Single replacements in a nanobody modelled against a bacterial BFN domain-containing protein

The target is a bacterial BFN domain-containing protein, shown here as a sequence that may be only one of its domains: MAVQMELARILIREEYESHILELREVEGDRVFPIVIGPNEAMAIERRLMGKTPPRPQTHELLASVIEQLDARIQSILIRDLQDHTFYASLILERDGKTIQVDSRPSDAIALGVAVEVPIYVSESVLEEVCPPPGSDMDHPPMDMDDSDDQPQ

The starting nanobody, numbered sequentially along its chain, is: QVKLEESGGGLVQAGGSLRLSCAASERLLSTITMAWFRQAPGAEREFVAVITWNGKNIYYADSVKGRFTISRDNAKVTVYLQMNNLKREDTAVYFCAVSYDLRPVRKESEYEYWGQGTQVTVSS

This is the structural model for those sequences.
Amino acid sequence: MAVQMELARILIREEYESHILELREVEGDRVFPIVIGPNEAMAIERRLMGKTPPRPQTHELLASVIEQLDARIQSILIRDLQDHTFYASLILERDGKTIQVDSRPSDAIALGVAVEVPIYVSESVLEEVCPPPGSDMDHPPMDMDDSDDQPQ
Amino acid sequence: QVKLEESGGGLVQAGGSLRLSCAASERLLSTITMAWFRQAPGAEREFVAVITWNGKNIYYADSVKGRFTISRDNAKVTVYLQMNNLKREDTAVYFCAVSYDLRPVRKESEYEYWGQGTQVTVSS
């Protein structure tokens, strides 16, 4: 149903104002990209590197709110791909109950990398972005992203 | 465009020391793996040392272990190679290389950007 993935790369697209977040199977060979903005890439970098800004920025504040409400991050699930947009759940635990919060993959990953939680991707998403070898889709479409363009 | 600039090479007597450095362009995020490779005349380029983005995963080729130390500057995209107790067989062109892979990859093919190289010559 869901496959454990890990953050493989954060790639700079030198001719564009966006970056690529690449996920790789922990126990397999499948890899796929998610297009993210520079602000989201920097948030992931900052939190992955353990950098503490002088004042909490949005992802630091959100992590603090989660903690102050006595919840913890359990995992990230990238559950769906619709109209070239990835949908994720930030999976929290509080008082023995599981709470699922809708999120962009970039935001869920920025929160989760600081506490090293597992990333899962549903098999249906992987089948869509990782077609069988030797097909006409050796390179994922560059317009698949994590809903940065949704709010309109 | 990403550019890597090595410095610190030169002529040194056997048993001596050199420190190489390599700076990457400001366009790279620091979430990269950095490595040193070397190529002696007539030989294939070989792995020397690698350090991951967080500085915690460090690996050396057996031929340099205990004599060379790789390090990086977390504030900059800069990697260093401190080379001590140099031997004649360390004579080579030294290349710094960068990979977006977060793992401590050691194969030449896993590296996307390469410097022009700096010559290290160890004399008797």

All structures and effects described here come from computation, and none has been measured in an experiment.

The first candidate carries E112D in CDR3, and its predicted binding is essentially unchanged. Binder E112 forms a salt bridge with R9, on a strand of the target, and aspartate keeps that bridge despite being one methylene group shorter. The starting design remains the parent, the best design so far and the one on which the next replacement is made.

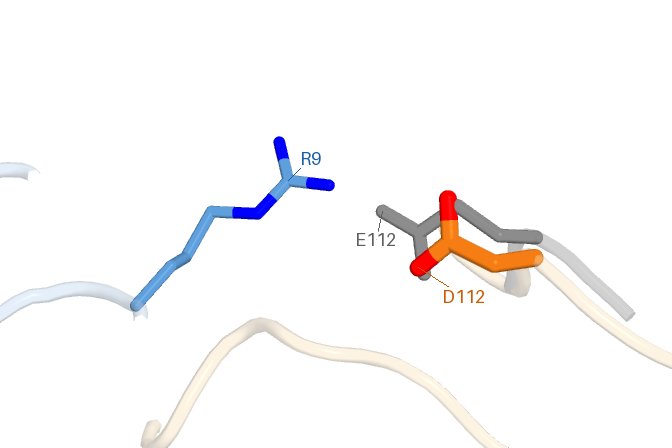
E112D near target R9, with the old side chain in gray, the new one in orange and target residues in blue. Each close-up shows one of several predicted models, with close polar atoms joined by dashes; some don't hold up in repeat predictions, and the text doesn't count them.

T31R, in CDR1, produces a large predicted loss. Binder T31 rests against target I10 on a strand and against E45 and M49 on a helix, whereas the arginine variant cannot be placed on the target with confidence. Arginine could in principle pair with target E45, but a long, charged side chain may be too much for a site occupied by a small threonine.

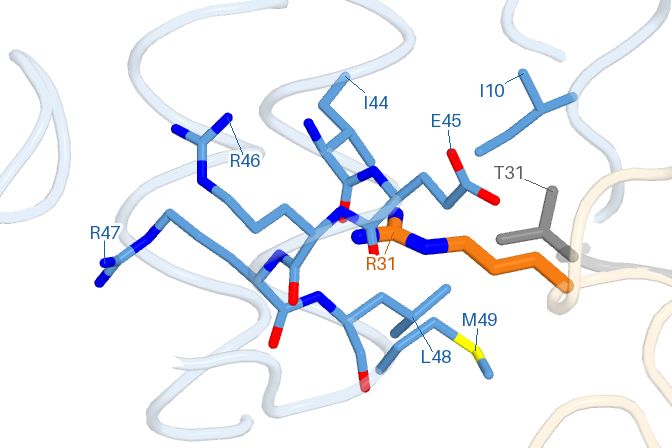
T31R, with the variant laid onto the earlier design's pose, near target I10, E45, L48 and M49.

With R27I, also in CDR1, the predicted loss is large. Binder R27 only grazes target I12, and the isoleucine variant has no reliable bound position. So faint a contact does not explain the result, although a β-branched hydrophobic residue might alter the shape of the loop. R27 is retained.

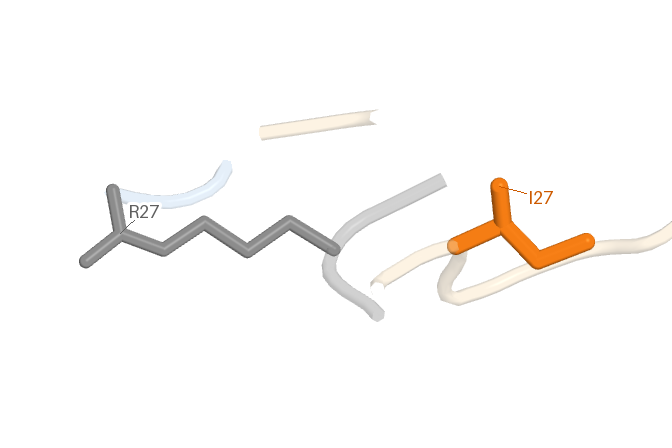
R27I, with no target residue close enough to be drawn.

The CDR3 replacement D101E gives a predicted gain. Binder D101 forms salt bridges with two arginines on the target's strands, R9 and R24. In this model glutamate keeps the bridge to R24 and lies against R9, while also approaching the like charge of target E22. The extra methylene group may let the side chain fit more closely along R9 while still reaching R24, enough to outweigh any repulsion. This candidate becomes the parent.

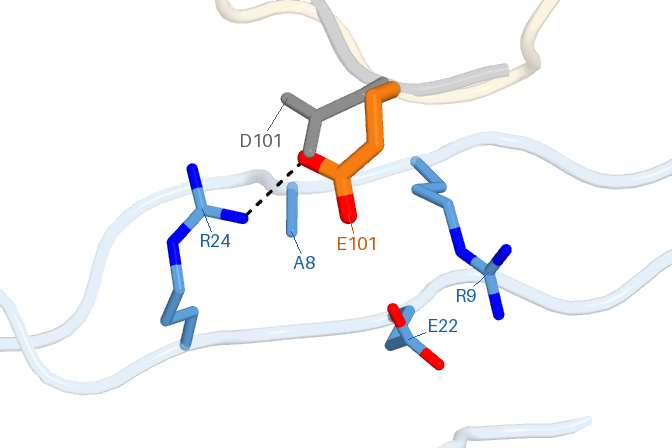
D101E among target A8, R9, E22 and R24.

Two residues further along CDR3, R103V leads to a large predicted loss. Binder R103 lies against target R24, even though both are positively charged. Valine removes that apparent conflict, yet the resulting complex is too uncertain for its contacts to be read. The long arginine side chain may supply packing or loop support that matters more than its charge penalty, and it stays in place.

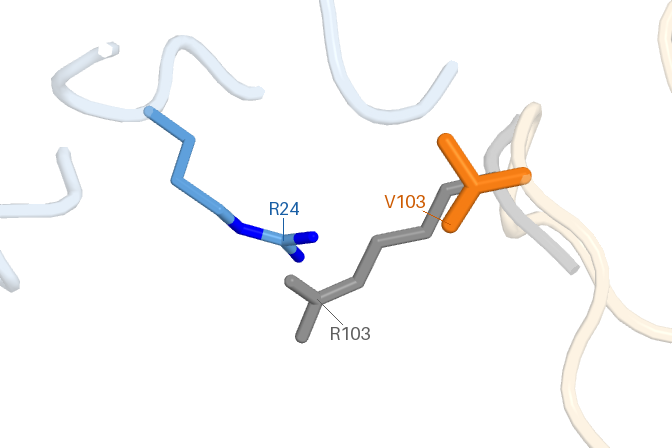
R103V beside target R24.

L28V in CDR1 results in a predicted loss. Binder L28 makes a hydrophobic contact with target I12, which the shorter valine only just reaches. Leucine's length probably helps to cover this nonpolar strand residue, and the parent keeps it.

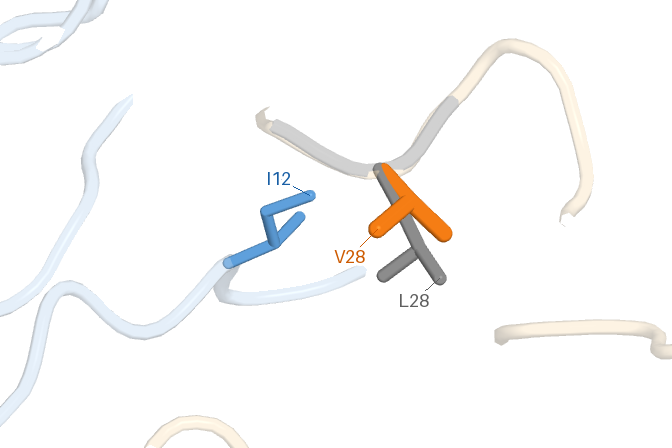
L28V beside target I12.

A large predicted loss follows Y100R in CDR3. The ring of binder Y100 lies across target R9, L11 and I12. Arginine still contacts R9 and L11, but it gives up I12 and brings a positive charge close to R9. Repulsion may contribute, along with the removal of a broad aromatic surface suited to both the aliphatic residues and the flat guanidinium group of the target.

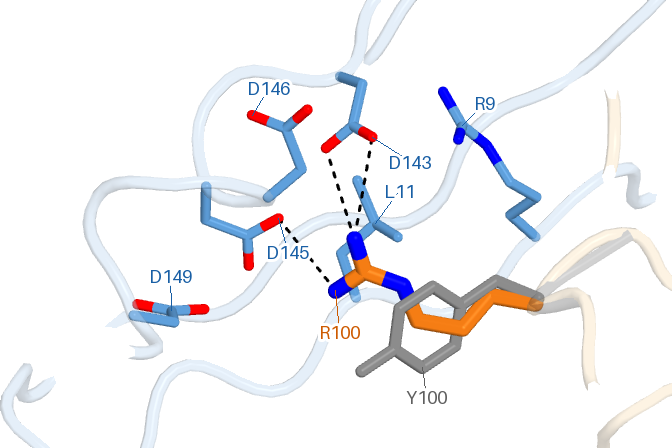
Y100R, with the old binder laid onto the new pose, near target R9, L11, D143, D145, D146 and D149.

The candidate with L29A in CDR1 is predicted to bind about as well as the parent. Binder L29 touches target I10, I12 and E45, and alanine retains only I12. Meanwhile, the neighbouring binder residue S30 gains a contact with target M49, which may offset the lost packing. With no clear advantage, the replacement is not carried forward.

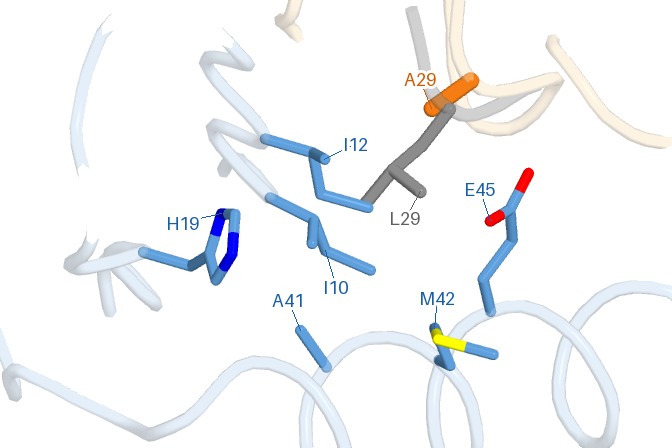
L29A among target I10, I12, H19, A41, M42 and E45.

T31R, now made on the parent containing E101, brings a large predicted loss. As before, threonine's contacts with target I10, E45 and M49 give way to a complex that cannot be modelled reliably. The agreement between the two backgrounds supports the inference that arginine is a poor fit between this strand and helix.

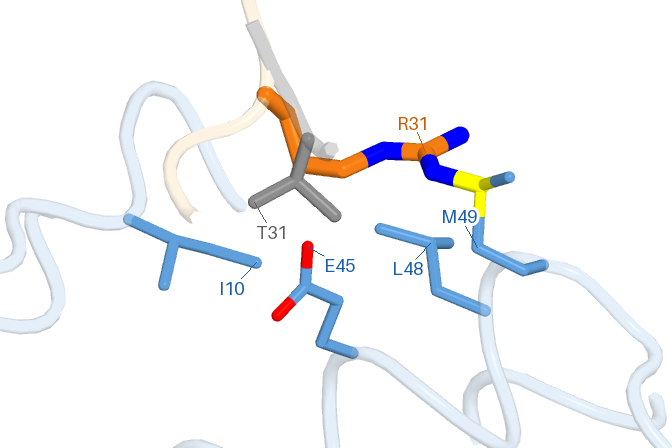
T31R near target I10, E45, L48 and M49.

For Y100N, the outcome is a large predicted loss. Of the tyrosine's three target partners, R9, L11 and I12, asparagine keeps only L11, and binder L29 also loses its contact with target I10. Since asparagine is neutral, charge repulsion cannot account for both results at position 100. Both replacements remove the ring and the contact with target I12, which suggests that broad aromatic coverage is what matters.

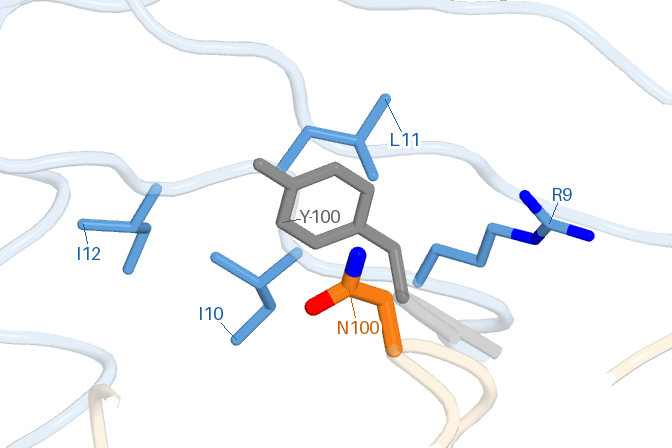
Y100N near target R9, I10, L11 and I12.

L28D causes a large predicted loss. Where leucine sits against target I12, aspartate offers a short, charged side chain, and no dependable binding arrangement emerges. Together with the milder loss for valine, this suggests that binder position 28 needs both reach and hydrophobic character.

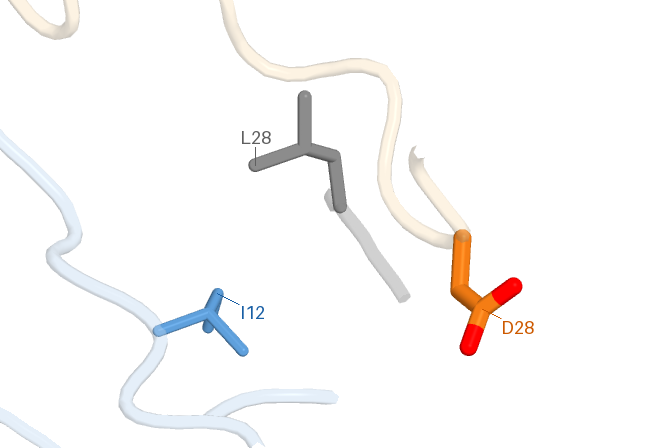
L28D beside target I12.

Making the replacement L29V yields a large predicted loss. Valine keeps the leucine's contacts with target I12 and E45 and loses only I10. The contacts do not explain this, because alanine gives up more of them at no evident cost. Branching next to the backbone may disturb CDR1 in a way that neither leucine nor alanine does. The parent still differs from the start only by D101E.

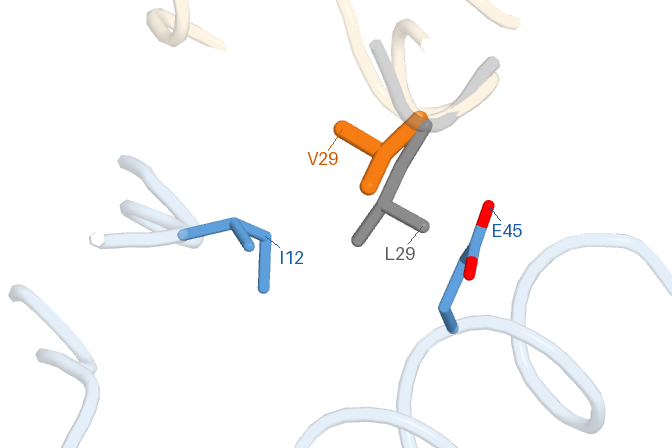
L29V, with the old binder laid onto the new pose, near target I12 and E45.

In CDR2, W53Y delivers a predicted gain. Binder W53 lies against L48 and M49 on the target helix, and tyrosine preserves both contacts. In addition, binder T31 now reaches target L48. The smaller ring may allow CDR1 and CDR2 to settle more closely around these hydrophobic residues while still giving them an aromatic face. This candidate, W53Y/D101E, becomes the parent.

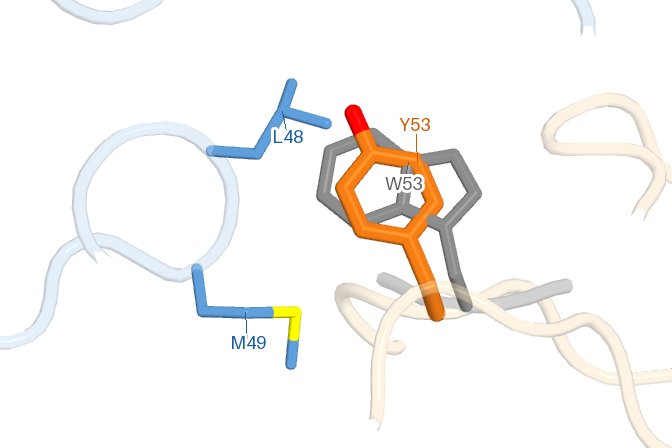
W53Y beside target L48 and M49.

I32V in CDR1 leaves predicted binding about level with the parent. Neither isoleucine nor valine makes a persistent contact with the target, and removing one methyl group appears to be tolerated. I32 is kept.

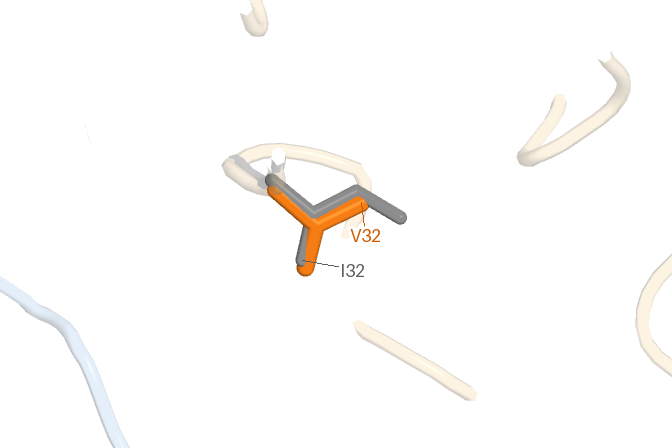
I32V, with no target residue near enough to be drawn.

The charge reversal R103D comes with a predicted loss. Aspartate turns the like-charge contact with target R24 into a salt bridge, but it gives up arginine's packing there and approaches the negative charge of target E6. Both valine and aspartate are much shorter than arginine, so length may be what they lack, with the salt bridge perhaps making the loss milder for aspartate. The parent keeps R103.

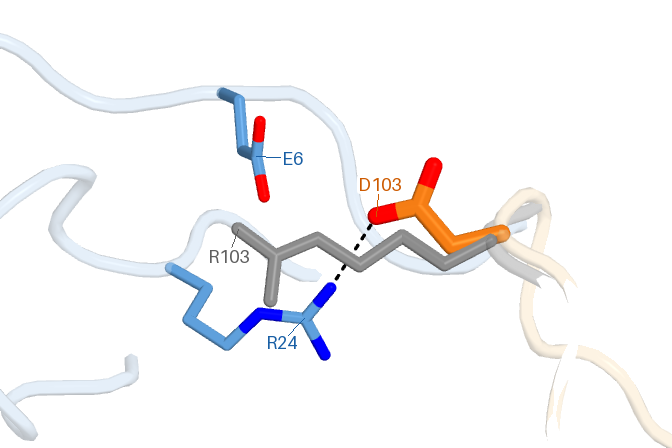
R103D near target E6 and R24.

E112D, tested on the W53Y/D101E parent, again has a neutral predicted effect. This time the salt bridge to target R9 fades to a marginal contact. Binder E101 and E110 also engage that arginine in the parent, which may make the bridge from position 112 less important. The replacement is not adopted.

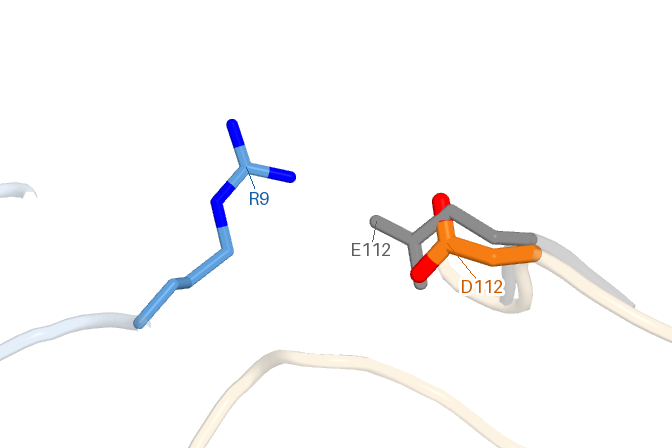
E112D near target R9.

G55S in CDR2 makes no appreciable predicted difference. Neither glycine nor serine is in steady contact with the target, and the loop appears to accept a small side chain here. The parent is unchanged.

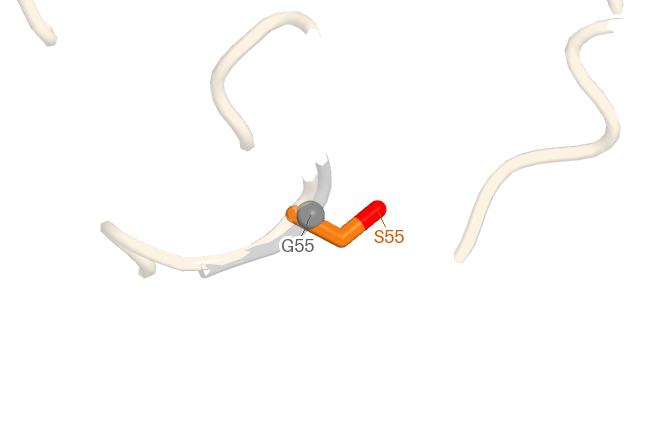
G55S, with no target residue within drawing range.

The best design overall is W53Y/D101E, which shows a large predicted gain over the starting nanobody and has an interface modelled with moderate confidence. Its sequence is: QVKLEESGGGLVQAGGSLRLSCAASERLLSTITMAWFRQAPGAEREFVAVITYNGKNIYYADSVKGRFTISRDNAKVTVYLQMNNLKREDTAVYFCAVSYELRPVRKESEYEYWGQGTQVTVSS

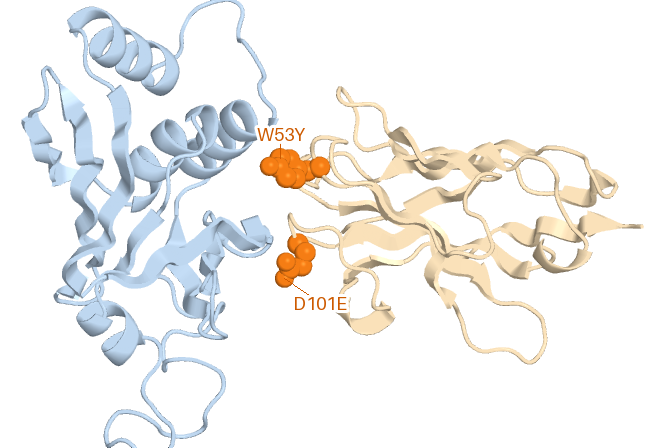
The whole final complex, with the target in pale blue, the binder in pale orange and the side chains changed by W53Y/D101E as orange spheres.

On the target's strands, the predictions favor a CDR3 that combines acidic and aromatic side chains. Glutamate is preferred to aspartate at binder position 101, and in the final model it forms salt bridges with both target R9 and R24. Binder E110 and E112 also pair with R9, although aspartate serves equally well at 112. Position 100 favors tyrosine over target R9 and L11, and position 103 favors the long arginine against target R24 despite their like charges. Binder L102 contacts target L7 and A8 and makes a backbone hydrogen bond with A8, though no replacement tests its importance.

On the target's helix, the predictions favor tyrosine over tryptophan at binder position 53, against target L48 and M49, and the small threonine at 31, which also touches target I10 and E45. Binder S30, likewise untested, hydrogen bonds to E45. Elsewhere in CDR1, the preferred residues are arginine at 27, leucine at 28 for its reach toward target I12, and leucine or alanine at 29. The modelled results argue against isoleucine at 27, valine or aspartate at 28, valine at 29, arginine at 31, arginine or asparagine in place of the ring at 100, and shortening the side chain at 103, even to form a salt bridge.